An antibody Fv against Immunity protein 35, substitution by substitution

The starting design was an antibody Fv that sat across several strands and loops of Immunity protein 35 from Chryseobacterium, touching it with both its heavy chain (HC) and light chain (LC). All structures and binding effects here were computed, not measured.

The target, possibly one domain of the full protein: MNYTQKEILEKAKIILKDLQAKYYNEKNIKGASFEKEKSIHGNENKKLPCWTVLINEPVFNSSIFLYISDEDAEPIYIRSKHKTSEIIKNSDGTYIRK

The starting design: VH: EVQLVQSGAEVKKPGASVKVSCKASGYTSDIYSIHWVRQAPGQGLEWIGGIILMFNYPVYRRKFQGRVTMTADTSTSTVYMELSSLRSEDTAVYYCARGSEDSSVFVWGQGTLVTVSS VL: DVQVTQSPSSLSASVGDRVTITCRSSQSTQSDFGKLSISWYLHKPGKAPQLLIYENSNRASGVPDRFSGSGSGTDFTLTISSLQPEDFATYYCMQDGFSPLTFGQGTKVEIK

A model of the two together, with the target as the first chain:
């Protein structure tokens, strides 16, 4: 475990500000949980140490999950009801859905 | 294969509380939730709420807010639903159901009959 | 809350008939953060509900090919292409996307 929960939650705020824009509210970030060997969506043979961040999505009033690698504190993908999106960093340093 | 086994039938008086258990058996490595759905006699299915097990994080239908408590014991893979201030219209079969990480694709327990009568 | 309404409330059919049940939701908001989808359940008295279709059109494991789901937006359909004696049951749609999760009122299918 290379990062603390506090560090991951602070990183999640940065990522979610980019992804949610005007809908961003840090009170919707409910917690983070660590898994030593998380299987990656879309590549089930790859496992890595990973944080799952729980977020309440205010439009659907539903749970979404942000996955952050413990190797570098960078996001991998976000899962919401019936939709999974890979997250990448643009050339200007902002996070976007791929 | 995941199986859900619920506690046995309960008979309660109005004003009492009931606590129903739901134990998951079988292997799973995925994040999942346990949901509670009831069916009163002659009625359809009614979602009460659910709990995300990894976070012990419940979400309740507004109608039940203040009367329902859902908790999880991840060490025993058991979820509990407690419904307080019971009335006769709470008489129903109460089901727990497992949802998956990306959908509420339900695999159901066998049901628990709760009867509220004076 | 998002409501779902099934039609018809009941029907009678013979073995071998094609049966269609519809489910209509009161809204279908979709965004980068989620979308509404419909699942279908079979429920017989004294038994737990059984998943048939999830995410509008995906057949659950072990469910016979005669069951299919379709639809998008607010209008969704469960089809049983050739009704069998074991298909006598009440069928429920459920919207999955918005909290609270909501079920249709059910469609009772009676076999002659």
């Amino acid at each position: 475990m290379n990062y603390t929960q506090k560090e991951i939650l602070e990183k999640a705020k940065i990522i979610l500000k980019d992804l949610q824009a005007k809908y961003y509210n840090e009170k919707n970030i409910k917690g983070a949980s660590f898994e030593k060997e998380k299987s990656i969506h879309g590549n089930e043979n790859k496992k890595l140490p990973c944080w799952t961040v729980l977020i309440n999505e205010p439009v659907f009033n539903s749970s979404i999950f942000l996955y952050i690698s413990d190797e570098d504190a960078e996001p991998i993908y976000i899962r919401s009801k019936h939709k999974t999106s890979e997250i990448i960093k643009n050339s200007d340093g902002t996070y976007i859905r791929k | 294969e995941v199986q859900l086994v619920q506690s046995g039938a309960e008979v309660k008086k109005p004003g009492a509380s009931v606590k129903v258990s739901c134990k998951a058996s079988g292997y799973t490595s995925d994040i999942y939730s346990i949901h509670w759905v009831r069916q009163a006699p002659g009625q359809g299915l009614e979602w009460i709420g659910g709990i995300i097990l990894m976070f012990n994080y419940p979400v309740y239908r507004r109608k039940f807010q203040g009367r329902v408590t859902m908790t999880a014991d991840t060490s025993t893979s058991t979820v509990y639903m407690e419904l307080s201030s019971l009335r006769s219209e709470d008489t129903a079969v109460y089901y727990c159901a497992r949802g998956s990480e990306d959908s509420s694709v339900f695999v159901w327990g066998q049901g628990t009959l709760v009867t509220v009568s004076s | 809350d998002v409501q779902v309404t099934q039609s018809p409330s009941s029907l009678s059919a013979s073995v071998g008939d094609r049966v269609t049940i519809t489910c209509r939701s009161s809204q279908s908001t979709q965004s980068d953060f989620g979308k509404l989808s419909i699942s279908w359940y079979l429920h017989k008295p004294g038994k737990a509900p059984q998943l048939l279709i999830y995410e509008n059109s995906n057949r659950a494991s072990g469910v016979p090919d005669r069951f299919s789901g379709s639809g998008s937006g607010t209008d969704f359909t469960l089809t049983i292409s050739s009704l069998q004696p074991e298909d006598f049951a009440t069928y429920y749609c459920m919207q999955d996307g918005f909290s609270p999760l909501t079920f249709g009122q059910g469609t009772k299918v009676e076999i002659k």

Numbering is sequential along each chain, and residues without an HC or LC label belong to the target. HC I52, HC M54, HC F55 and HC Y57 covered a strand surface around T52, L54 and F65. Next to them, HC E101 and HC D102 formed salt bridges in a basic patch containing K38 and R79. Both chains gathered around the loop bearing K81 and H82, while LC F33 reached Q20 and R97, and LC F98 rested on F60. Each new design was made from the best so far, the incumbent, and compared with it.

Design 1 was HC I31R + LC T29A + LC G97Q, and the predicted verdict was strongly detrimental. HC I31 had made no steady contact, LC T29 had grazed V59 and F60, and LC G97 had brushed F60, S62, K81 and H82. Glutamine may not fit where glycine did, but the variant had no reliable pose in which to check.

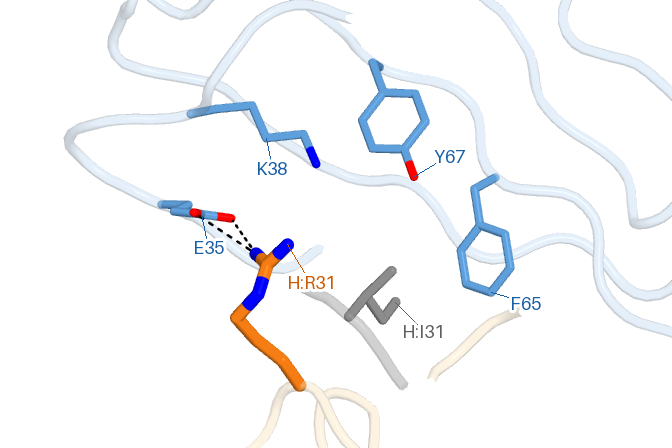
HC I31R near target E35, K38, F65 and Y67, with the old side chain gray, the new one orange and the target residues blue. The close-ups each come from a single predicted structure, whose polar contacts are dashed; the description keeps to bonds found in a majority of the models.

The computed verdict on design 2, HC M54K + LC Q30E + LC G34V, was reduced binding. HC K54 gave up methionine's contact with T52 and formed a salt bridge to E35. LC V34 settled against E57 and F60, while LC E30 stayed at the fringe. Nearby losses may have outweighed the gains: LC D32 lost its salt bridge to K83, and LC K35 its backbone hydrogen bond to K81.

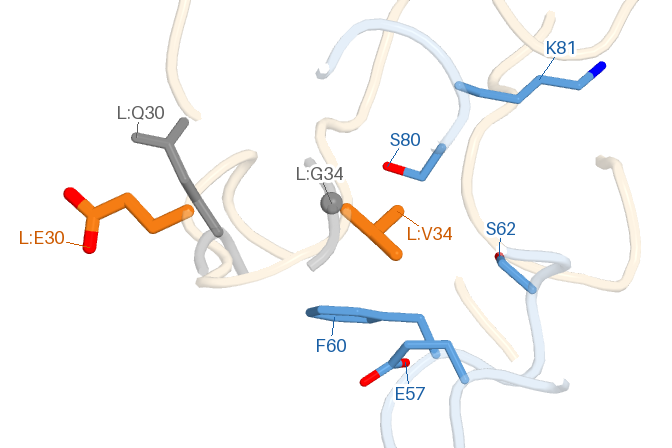
LC G34V and LC Q30E with target E57, F60, S62, S80 and K81.

Design 3, HC E101L + LC T29L + LC G97L, was predicted to lose a great deal of affinity. Leucine could not reproduce the salt bridges from HC E101 to K38 and R79, or its hydrogen bond to Y67, but no dependable pose emerged to explain the result. As in design 1, LC G97 had acquired a side chain, hinting that space there was tight.

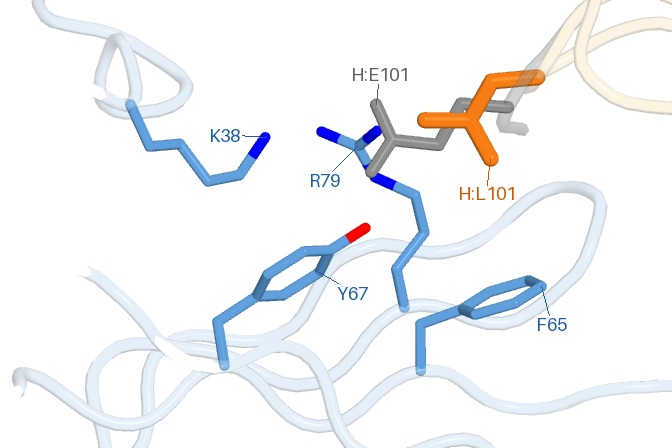
HC E101L with target K38, F65, Y67 and R79.

Design 4, LC G34V + LC K35E + LC S37D, came out as detrimental in the prediction. LC V34 again met E57 and F60, and LC D37 added a salt bridge to K81 while preserving serine's hydrogen bond to H82. However, LC E35 lost the backbone bond to K81 and most of its contact with H82, and two LC links to K83 disappeared. One new charge pair apparently could not make up for a looser hold on this stretch.

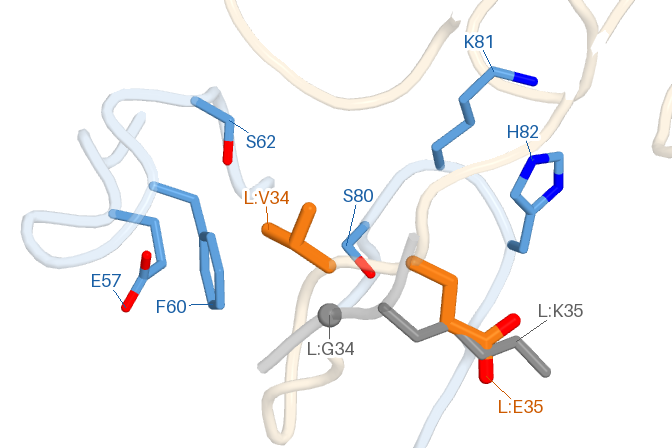
LC G34V and LC K35E with target E57, F60, K81 and H82.

The verdict on design 5, HC I31Y + LC S37Q + LC F98Y, was sharply reduced predicted binding. All three side chains grew, including those at LC S37, which had hydrogen-bonded to H82, and LC F98, which had lain on F60. Crowding was possible, but the pose was too uncertain to identify a cause. The starting design remained the incumbent.

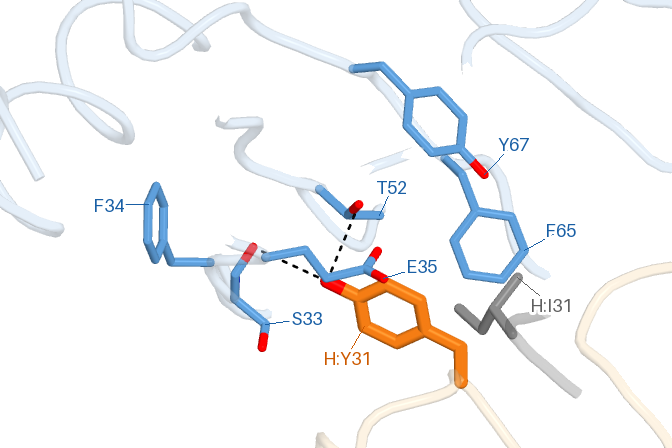
HC I31Y with target S33, E35, T52, F65 and Y67.

Design 6, HC M54K + HC E101L + LC P100R, gained a great deal of predicted affinity and became the incumbent. HC K54 paired its positive charge with E35. HC L101 gave up glutamate's salt bridges, lay against F65 and R79, and made a backbone hydrogen bond with H82. LC R100 reached N61, where proline had made no steady contact.

Elsewhere, HC D30 picked up a salt bridge to R79 and LC F98 reached F65, although LC links to K83 were lost. Leucine plausibly suited the ring of F65 and the hydrocarbon stem of R79, leaving other residues to answer the charge. Still, both HC substitutions had appeared in losing designs, so the credit belonged to the combination.

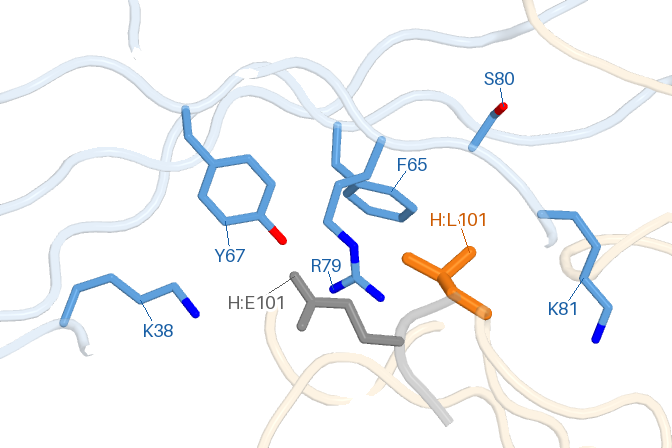
HC E101L with target K38, F65, Y67, R79, S80 and K81.

Design 7, HC F55V + HC S103T + HC S104T, was computed to be strongly detrimental. The ring of HC F55 had spanned A32, S33, T52, L54 and F65, whereas valine reached only L54. HC T103 kept a backbone bond to K81, but HC T104 lost serine's hydrogen bond to H82. Uncovering so much strand surface probably contributed to the drop.

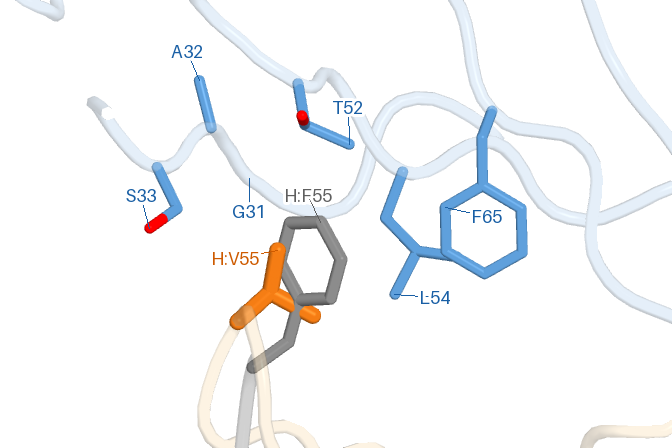
HC F55V with target G31, A32, S33, T52, L54 and F65.

The predicted verdict on design 8, HC S104D + LC S31N + LC G34V, was improved binding, making it the incumbent. HC D104 kept the hydrogen bond to H82 and added a salt bridge to K81, a natural role for a short acid beside a basic loop. LC N31 exchanged contact with F60 for a hydrogen bond to E57, and LC V34 covered both residues where glycine had offered little. That valine had also been in two losing designs, so any benefit seemed to depend on its company.

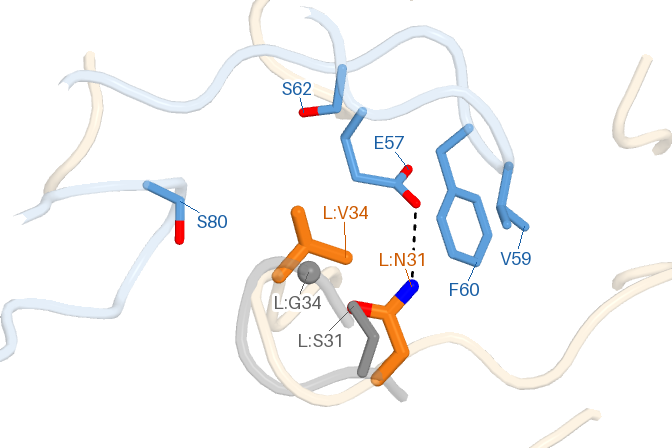
LC G34V and LC S31N with target E57, V59, F60, S62 and S80.

Design 9, HC F55E + LC D32Y + LC E55Y, lost much of its modelled affinity. Both new tyrosines preserved their predecessors' contacts, but HC E55 replaced the broad footprint of phenylalanine with a hydrogen bond to S33. A charged group was probably a poor substitute for a ring on this largely nonpolar surface.

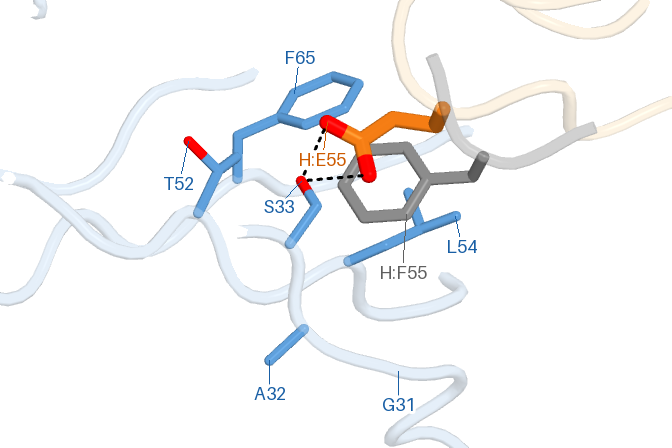
HC F55E with target G31, A32, S33, T52, L54 and F65.

Design 10, HC I31W + HC Y57Q + LC V34H, was predicted to be highly detrimental. HC W31 extended beyond F65 to E35 and T52, and LC H34 added a hydrogen bond to S62. Meanwhile, HC Q57 only skimmed K30 and L54, where tyrosine had packed, and HC L101 lost its backbone bond to H82. The added contacts apparently mattered less than those given up.

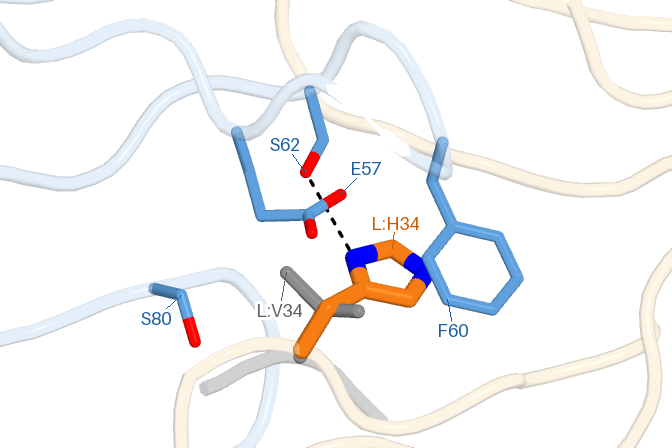
LC V34H with target E57, F60, S62 and S80.

The computed verdict on design 11, HC K54M + HC L101E + LC R100P, was greatly reduced binding. These substitutions undid design 6. HC E101 recovered its bonds to K38, R79 and Y67, but lost leucine's contact with F65 and the backbone bond to H82. HC M54 could not form a salt bridge with E35, and LC P100 let go of N61. The reversal supported the value of the trio without separating its members.

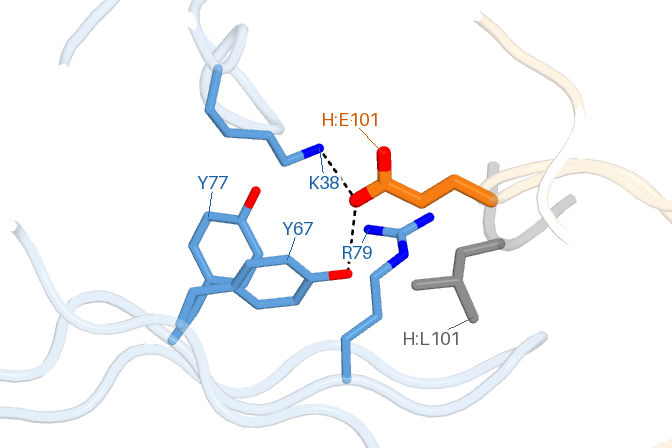
HC L101E with target K38, Y67, Y77 and R79, the old binder laid onto the new pose.

Design 12, HC Y57K + HC L101V + LC N31S, was expected to lose affinity. HC K57 kept contact with L54 but not K30, perhaps because like charges repel. The shorter HC V101 still touched F65 and S80 but no longer R79, and LC S31 traded the hydrogen bond to E57 for contact with F60.

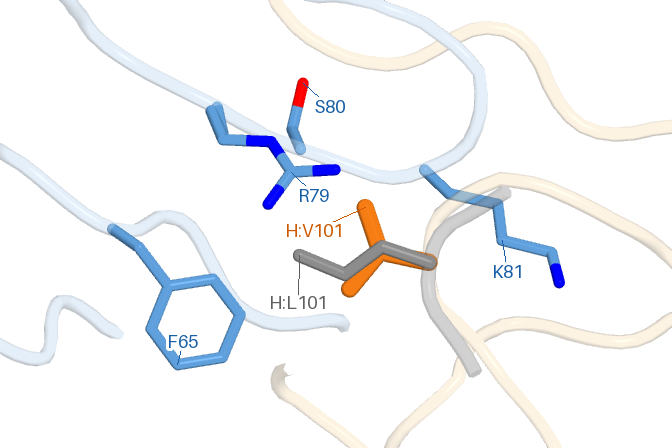
HC L101V with target F65, R79, S80 and K81.

Design 13 was HC I52M + HC F55H + HC D102E, and its modelled effect was detrimental. HC M52 still lay on L54 and F65, and HC E102 still paired with R79. HC H55 retained most of phenylalanine's footprint and added a hydrogen bond to the T52 backbone. The contacts did not clearly explain the loss, although burying a more polar ring may have carried a cost.

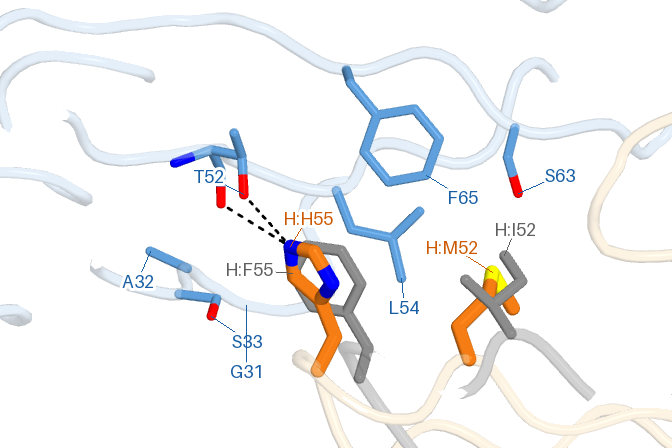
HC F55H and HC I52M with target A32, S33, T52, L54 and F65.

The predicted verdict on design 14, HC V59H + LC D32R + LC K35Y, was essentially unchanged binding, so the incumbent stayed. HC H59 only brushed N56 and N61. LC R32 reached Y23 and kept a backbone bond to R97, while LC Y35 left K81 and H82 for K83. Either these positions were tolerant or the gains and losses cancelled.

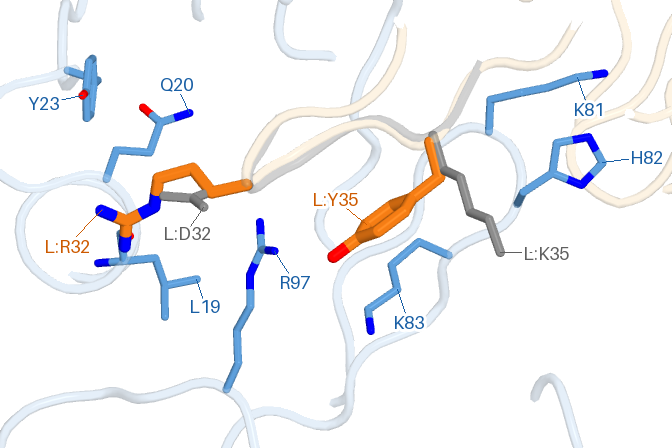
LC K35Y and LC D32R with target Y23, K81, H82, K83 and R97.

Design 15, HC I31V + HC K54S + HC L101Y, suffered a large loss of predicted affinity. HC V31 stayed on F65, but HC S54, short and uncharged, lost the salt bridge to E35. HC Y101 made new hydrogen bonds to the target's backbone at S63 and from R79 to K81, yet gave up the one to H82. LC K35 also lost its bond to K81, suggesting that the larger ring disturbed the fit around that loop.

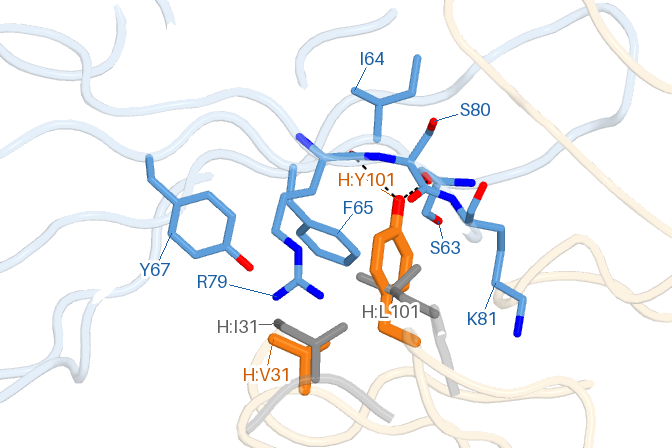
HC L101Y and HC I31V with target S63, F65, R79, S80 and K81.

Design 16, HC S100R + LC F33Y + LC S99Y, was computed to be detrimental. HC R100 made only the backbone bond to K81 that serine had, and LC Y33 sat much as phenylalanine had, now hydrogen-bonding to the L19 backbone. LC Y99 leaned on S62 but lost serine's hydrogen bonds to N61 and S63, and HC D102 lost its salt bridge to R79. Those missing polar links may account for the decline.

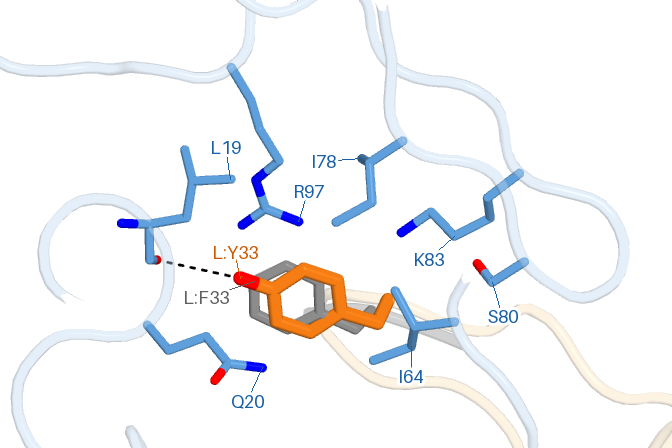
LC F33Y with target L19, Q20, I64, I78, S80 and R97.

The best design overall was design 8, predicted to bind far better than the start. It carried HC M54K + HC E101L + LC P100R from design 6, together with HC S104D + LC S31N + LC G34V.

The final sequence: VH: EVQLVQSGAEVKKPGASVKVSCKASGYTSDIYSIHWVRQAPGQGLEWIGGIILKFNYPVYRRKFQGRVTMTADTSTSTVYMELSSLRSEDTAVYYCARGSLDSDVFVWGQGTLVTVSS VL: DVQVTQSPSSLSASVGDRVTITCRSSQSTQNDFVKLSISWYLHKPGKAPQLLIYENSNRASGVPDRFSGSGSGTDFTLTISSLQPEDFATYYCMQDGFSRLTFGQGTKVEIK

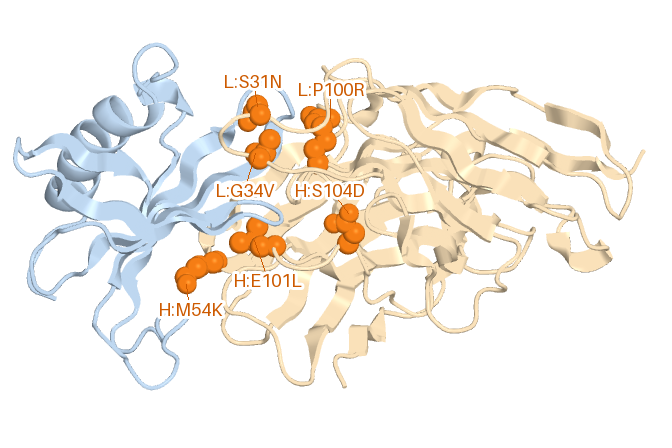
The whole final complex, with the target pale blue, the binder pale orange and the side chains that differ from the start as orange spheres.

Because substitutions always came in groups, the preferences of single positions remain inferences. On the strand surface, the predictions favored aromatic cover from HC F55 over T52, L54 and F65, and from HC Y57 over K30 and L54, with a lysine at HC 54 to meet E35. Against F65 and R79 they favored a medium-sized nonpolar side chain, leucine, at HC 101, with short acids at HC 102 and HC 104 to pair with R79 and K81. On the light chain, they favored asparagine at LC 31 bonding to E57, valine at LC 34 against E57 and F60, phenylalanine at LC 33 among L19, I64 and I78, and serine at LC 99 and arginine at LC 100 beside N61.

The predictions went against designs that made HC F55 smaller or more polar, removed the ring of HC Y57, put a bulky residue in place of LC G97, or replaced HC L101 with glutamate, valine or tyrosine. Extra hydrogen bonds and salt bridges generally did not rescue a design that gave up its packing on the strands or its backbone bond to H82.